# A helical minibinder on the methionine patch of HPr

An exposed methionine sits at the centre of this site on the phosphotransferase system HPr family protein from Enterobacterales. Leucines and an alanine extend it into a hydrophobic patch, bordered by a histidine, a serine and basic side chains.

Target sequence: MSMNCLIEDFIINNPNGLHARPGAFFVDTLKPFKSEVKICNTHRGEKQVNARSLLSLMVLGIKQGHNVRVFVQGDDAPQALEALRNAIASGLGE

Starting minibinder, 86 residues: SEEEKEKKTKEKLFEFFAAMLEMFGEKPTEKRLERLKELVKEKVEDPEELASQLKEVMKPSPKLAREVAKEILEMEEVKEILKEDQ

Structure prediction before any mutation:
């Protein structure tokens, strides 16, 4: 469904936030999917960045306890979001 | 102190940017390093945190450091900095 636009919030519980290693895990989780994925750190504002960019994730300054809002649009958006949900729940490799 | 935090942030950014530039065949001149630092302060809400994360990337994973460096070097603002200081 090309009009799937899904929004979901996640609390990042990693001790040092969504830093380089869990950030890379986050980006790798998205690689099998085609949907456009944007993210913002609601604790710091409304700036949306490309969730497939590790640099962009690092720039958001996502710390432990911060809420991030993920925007997914595309035919496989539900599957991408489910994969992110599972990856975050598992600790993003930490 | 705030002065010590600023100095440490500068040192971390310079270390990463120098390695980044050398990695891709560019000279890490002081002018380029200062301009890149200024760009971070302009575009990044928390420069201290970014500096720490960039330093973290360098030590445990050369592959991740190269990936991040490539994204930085593809930014138009960065390309402009490198062209002006040739």
């Amino acid at each position: 469904m090309s009009m799937n636009c899904l929004i979901e919030d996640f609390i990042i519980n990693n001790p040092n936030g969504l830093h380089a290693r869990p950030g890379a895990f986050f980006v790798d989780t998205l690689k099998p999917f085609k949907s456009e994925v944007k993210i913002c750190n609601t604790h710091r504002g409304e700036k949306q960045v490309n969730a497939r960019s590790l640099l962009s994730l690092m720039v958001l300054g996502i710390k432990q306890g911060h809420n991030v809002r993920v925007f997914v649009q595309g035919d496989d958006a539900p599957q991408a979001l489910e994969a992110l949900r599972n990856a975050i729940a598992s600790g993003l490799g930490e | 102190s705030e002065e010590e935090k600023e100095k440490k942030t500068k040192e971390k950014l310079f270390e990463f940017f120098a390695a980044m530039l050398e990695m891709f065949g560019e000279k890490p001149t002081e002018k380029r390093l200062e301009r890149l630092k200024e760009l971070v302060k302009e575009k990044v809400e928390d420069p201290e945190e970014l500096a720490s994360q960039l330093k973290e990337v360098m030590k445990p994973s050369p592959k991740l450091a190269r990936e991040v460096a490539k994204e930085i070097l593809e930014m138009e603002e960065v390309k402009e900095i490198l062209k002006e200081d040739q």

Every structure here is predicted, and every verdict on binding is computed from those structures, not measured.

At the start, binder helix 3 lies across the target's Met58, His19 and Ala20, while helix 4 covers its Ser53, Leu54 and Leu55. An acidic binder loop faces target Arg44 and Lys63. Each new design is built from, and compared with, the best so far, which I call the working design.

## Helices 3 and 4 across the patch

The first design carries Val57Glu, replacing a helix 3 valine that rests against target Ala20 and Met58. In the prediction, this appears to compromise binding severely. No reliable pose emerges, perhaps because this version of the interface cannot accommodate a charge beside the hydrophobic patch.

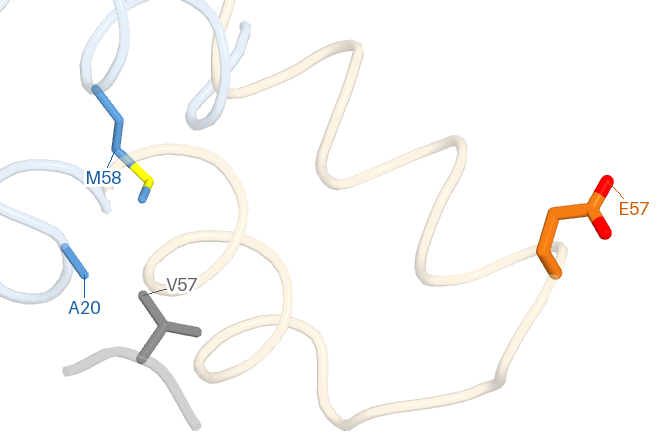
Val57Glu overlaid on the earlier pose near target Ala20 and Met58, with the old side chain gray, the new one orange and target residues blue. Throughout, dashed lines are the polar contacts of just the one model drawn; the text follows the consensus of the predictions, so the two can differ.

Lys43Tyr/Gln53Val/Glu71Gln spans three binder helices. Lys43, in helix 2, has no lasting target contact; Gln53, in helix 3, lies against target His19 and Met58; and Glu71, in helix 4, hydrogen-bonds to target Ser53 and touches Leu55. The binder's predicted hold is far weaker. It finds no dependable placement, and the substitutions cannot be judged separately.

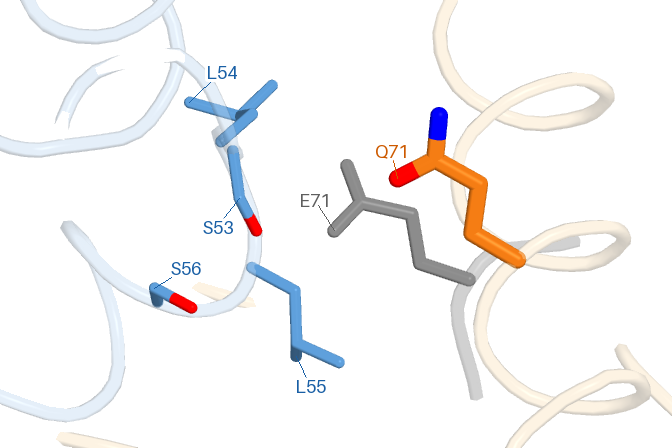
Glu71Gln overlaid on the earlier pose, with target Ser53, Leu54, Leu55 and Ser56.

Glu49Asp shortens a helix 3 acid that only grazes target Lys63. Modelled in the complex, this variant is seemingly a stronger binder, and it becomes the working design. Asp49 forms a salt bridge with that lysine, and binder Gln53 gains a hydrogen bond to the backbone of target Met58. The shorter side chain probably positions its charge better.

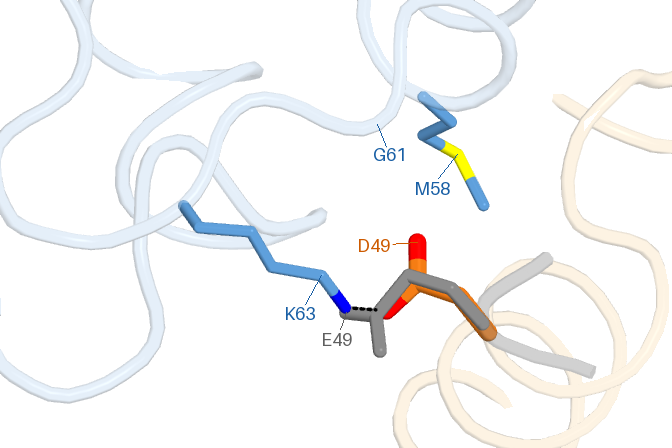
Glu49Asp with target Met58, Gly61 and Lys63.

Gln53Trp/Glu56Leu/Glu71Lys replaces three hydrogen-bonding binder residues. Gln53 bonds to the target backbone at Ala20 and Met58, Glu56 to target His19, and Glu71 to target Ser53 and the Leu54 backbone. The combination makes predicted binding much weaker, with no trustworthy pose. Lost polar pairings are a plausible cause, though added bulk or reversed charge could contribute.

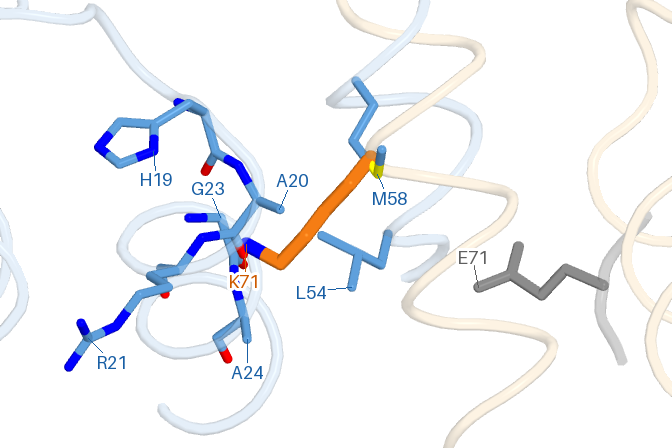
Glu71Lys overlaid on the earlier pose, with target residues including His19, Ala20, Arg21 and Leu54.

Gln53Leu/Leu64Val/Glu71His alters the same glutamine and Glu71, along with a helix 4 leucine that leans on target Leu54. With these in the binder, computed affinity falls sharply. The complex is too uncertain to read, but leucine at 53 cannot supply glutamine's side-chain hydrogen bonds, which may be part of the reason.

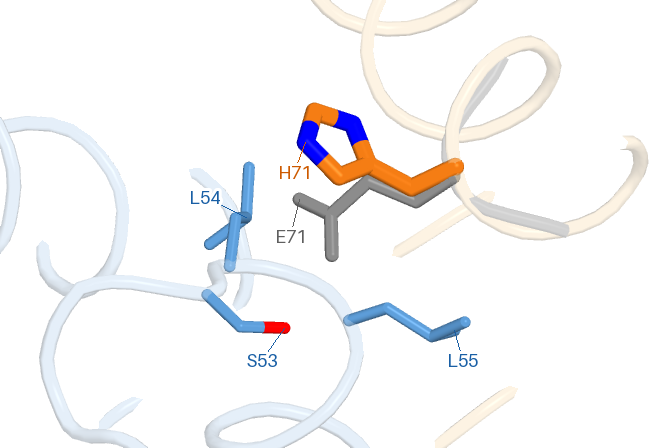
Glu71His overlaid on the earlier pose, with target Ser53, Leu54 and Leu55.

Next comes Phe14Lys/Leu50Phe/Val57Glu. Binder Phe14, in helix 1, has no regular target partner, while in helix 3 Leu50 touches target Met58 and Val57 touches target Ala20. Taken together, these appear to favor binding in the model, and all three join Asp49 in the working design.

Phe50 spans target Leu55 and Met58, and Glu57 hydrogen-bonds to target His19 and the backbone of Ala20 and Arg21. Binder Glu45 settles against target Arg44, Val59 and Leu60. The Asp49 salt bridge disappears, and target Met58 loses both its backbone bond to binder Gln53 and its contact with binder Leu54.

Val57Glu fares badly alone in the starting design, so context evidently matters. Its carboxylate suits the free backbone NH groups at the start of a target helix, and Phe50 may help seat it there, but no single substitution can take the credit.

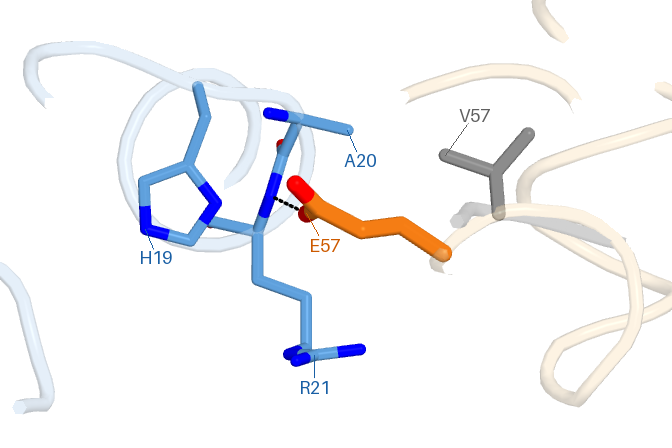
Val57Glu with target His19, Ala20 and Arg21.

## Around target His19 and Ser53

Gln53Lys puts a charge where the binder's glutamine touches target His19 and Met58 and bonds to the Ala20 backbone. By the calculation, this appears to compromise binding badly. Lys53 bonds to the backbone of target Ile62 instead, binder Glu57 loses some of its contacts, and the Met58 side chains of binder and target part company. Redirecting this residue seems to unsettle its neighbours.

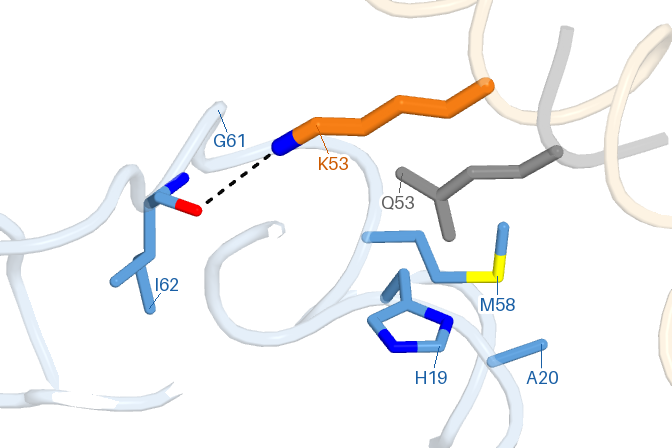
Gln53Lys with target His19, Ala20, Met58 and Ile62.

Gln53Ile exchanges the same backbone-bonding amide for a branched hydrocarbon. The binder's modelled hold is far weaker. Ile53 touches target His19, Ala20 and Met58, but the hydrogen bond is gone and the two methionines again separate. Hydrophobic contact apparently cannot replace glutamine's particular fit.

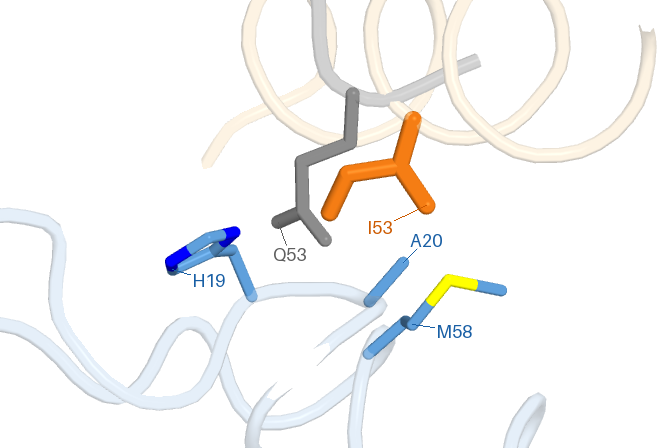
Gln53Ile with target His19, Ala20 and Met58.

Glu57Asn shortens and neutralizes the binder side chain that bonds to target His19 and the adjoining backbone. The modelled variant is seemingly a weaker binder. Asn57 merely brushes the histidine and the methionine pairing is lost, although the backbone of binder Lys43 gains a bond to target Lys47. Asparagine probably lacks the reach and charge to cap the target helix.

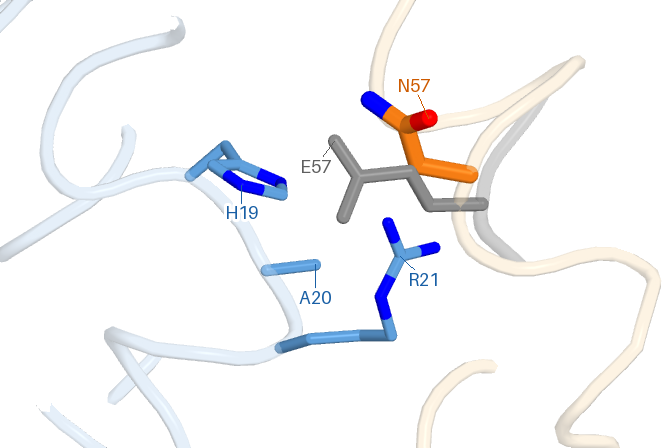
Glu57Asn with target His19, Ala20 and Arg21.

Leu64Arg/Glu71Gln/Met75Phe changes helix 4 and the loop after it. Binder Leu64 skims target Ala20, Arg21, Ala24 and Leu54, and Met75 skims target Leu55. Glu71 bonds to target Ser53 and the backbone of Leu54 and Leu55. The set makes predicted binding much weaker and leaves the pose unresolved. Glu71 also caps a target helix, which a neutral amide may do less well, but either larger neighbour could be responsible.

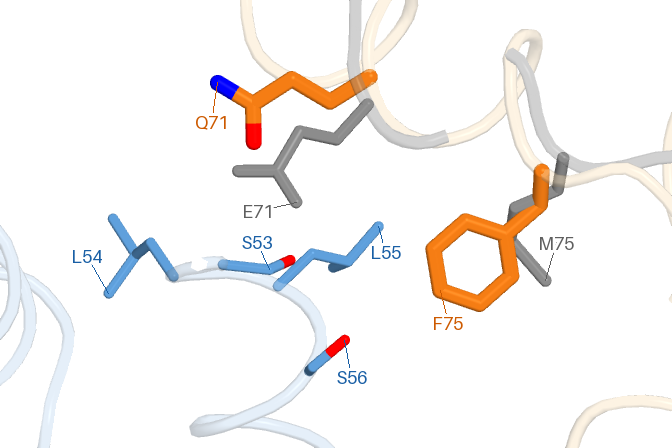
Glu71Gln and Met75Phe with target Ser53, Leu54, Leu55 and Ser56.

Asp49Glu/Gln53Arg/Glu57Met changes an acid now only lightly touching target Lys63, plus both binder residues that bond to the target's Ala20 backbone. With these substitutions, expected affinity falls steeply. Glu49 rests on target Lys63, Arg53 bonds to the backbone of target Asn16, and Met57 covers target Ala20 and Met58. These contacts presumably fail to repay the hydrogen bonds given up around Ala20.

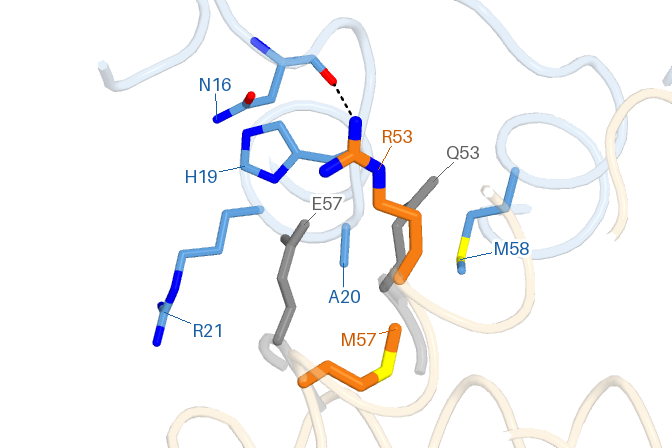
Gln53Arg and Glu57Met with target Asn16, His19, Ala20, Arg21 and Met58.

## The acidic loop and the central methionine

Glu45Arg reverses the charge of a binder loop residue that lies against target Arg44 and Leu60 and pairs backbone to backbone with Val59. On its own, it appears to disfavor binding strongly in the prediction. No convincing complex forms, and repulsion from the target's arginine is a reasonable guess at why.

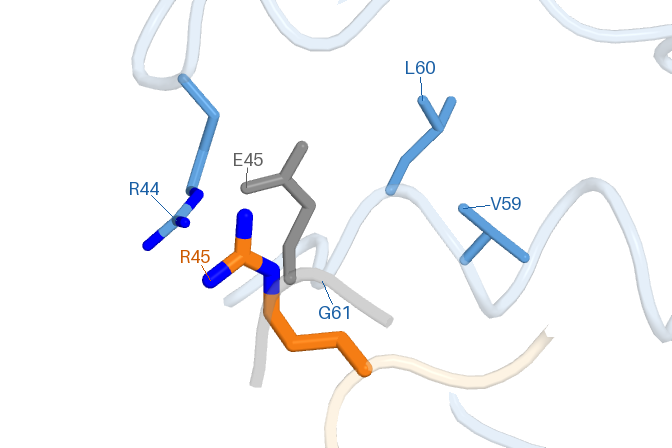
Glu45Arg with target Arg44, Val59, Leu60 and Gly61.

Met58Val trims the binder's own helix 3 methionine, which contacts target Ala20 and Met58. In the model this appears to boost binding, and Val58 enters the working design. It keeps only the contact with target Met58, while binder Glu57 gives up its bond to the Ala20 backbone. The contacts do not explain the gain, though a less flexible side chain may cost less to immobilize.

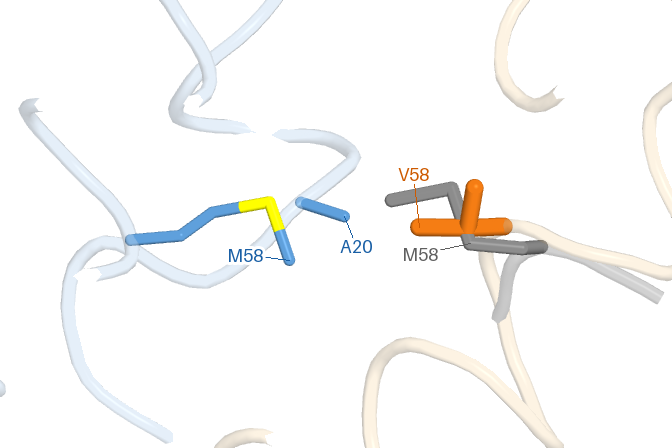
Binder Met58Val with target Ala20 and Met58.

## The supporting helices and the binding face

Glu22Lys reverses a charge in binder helix 1, at a position with no persistent target contact. The predicted hold on the target is far weaker, and the binder has no settled position. Interface contacts offer no explanation; an effect on the binder's fold is possible.

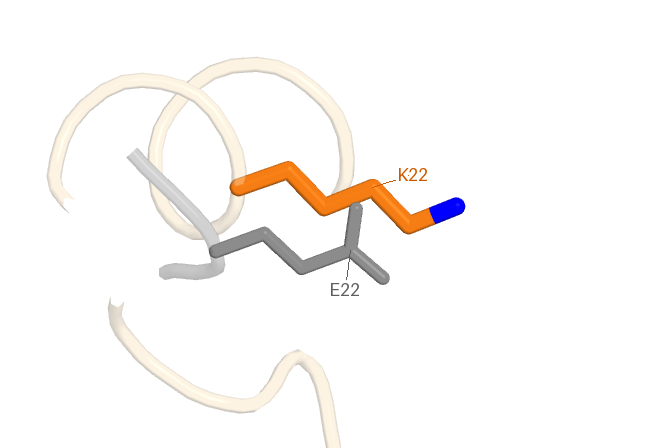
Glu22Lys, with no target residue near enough to draw.

Gln53His/Glu57Gln/Glu71Phe replaces the binder side chains that bond to the target backbone at Ala20, at Arg21, and at Leu54 and Leu55, respectively. As modelled, this is seemingly a much weaker binder. No pose can be trusted, plausibly because the polar contacts on both sides of the patch are disturbed at once.

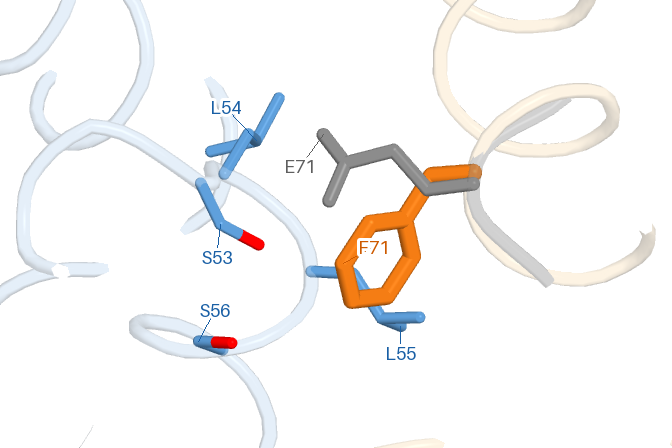
Glu71Phe overlaid on the earlier pose, with target Ser53, Leu54, Leu55 and Ser56.

Lys41Glu changes a residue of binder helix 2 that does not regularly meet the target. It makes computed binding far weaker, with no well-defined complex. Again the contacts give no reason. Since Glu22Lys shifts the charge the opposite way and also fares badly, net charge alone is an unlikely cause.

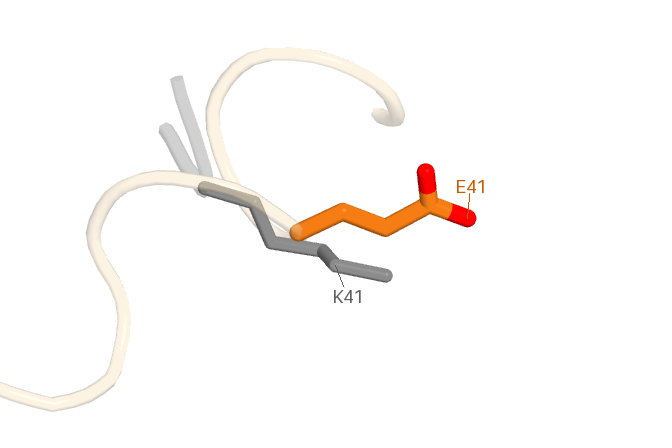
Lys41Glu overlaid on the earlier pose, with no target residue in drawing range.

Ala69Ser adds a hydroxyl at a helix 4 position without a consistent target partner. With it in the binder, predicted affinity roughly holds, and the working design keeps alanine. Ser69 does not engage the target either. The salt bridge from binder Asp49 to target Lys63 returns, suggesting that it adds little in this setting.

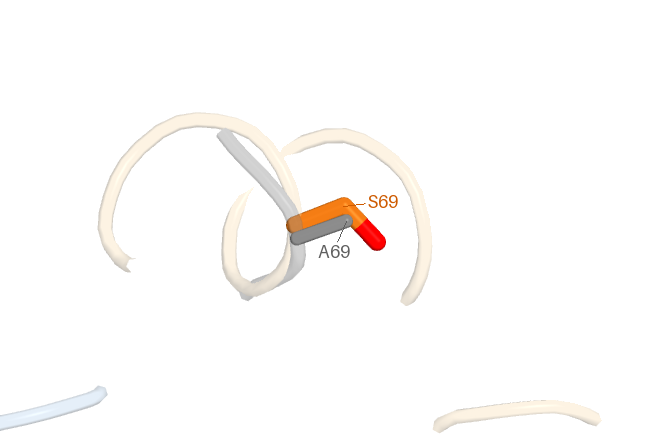
Ala69Ser, with no target residue close enough to show.

Gln53Trp/Glu71Val/Ile72Thr removes the binder's hydrogen bonds from positions 53 and 71 and shrinks a helix 4 isoleucine resting on target Leu55. Together, these appear to disfavor binding heavily in the model. The binder adopts a different pose, with Trp53 on target Met58 and Val59, Val71 on target Ala20 and Leu54, and Thr72 scarcely reaching target Leu55. The shift suggests that the original side chains help fix its orientation.

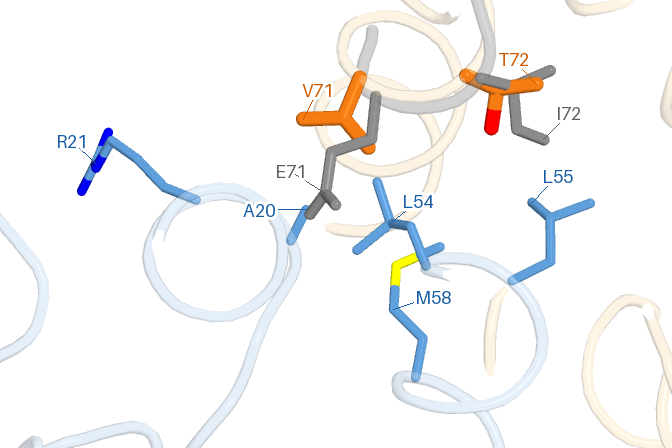
Glu71Val and Ile72Thr, with the old binder overlaid on the new pose beside target Ala20, Arg21, Leu54, Leu55 and Met58.

## The interface as a whole

The best design overall carries Phe14Lys/Glu49Asp/Leu50Phe/Val57Glu/Met58Val. It is predicted to bind far better than the starting design, through a confidently modelled interface.

Final sequence: SEEEKEKKTKEKLKEFFAAMLEMFGEKPTEKRLERLKELVKEKVEDPEDFASQLKEEVKPSPKLAREVAKEILEMEEVKEILKEDQ

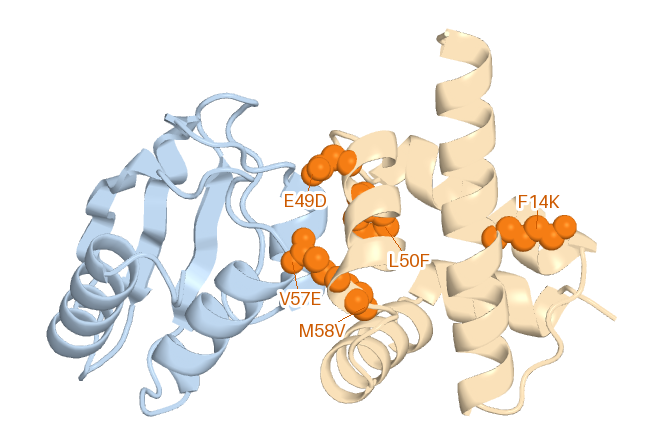
The final complex, with the target pale blue, the binder pale orange and side chains that differ from the start as orange spheres.

The predictions favor a hydrophobic centre: binder Phe50 and a compact Val58 against target Met58, Val68 against target Leu54, and Ile72 sharing target Leu55 with Phe50.

Around that centre, they favor polar side chains that reach the target's backbone. Gln53 bonds to target Ala20, and neither lysine nor isoleucine stands in for it. Glu57 engages target His19 and Arg21 and outperforms asparagine, although it is favored only once the surrounding design has changed. Glu71 caps the target helix just after Ser53. Every design replacing it fares much worse, but it is never changed alone. The loop is best kept acidic, with Glu45 beside target Arg44 and Asp46 paired with target Lys63.

The models argue against a positive charge at binder position 45 or 53, against trading the backbone hydrogen bonds for hydrophobic bulk, and against assuming that charge reversals away from the interface, as at 22 and 41, come free.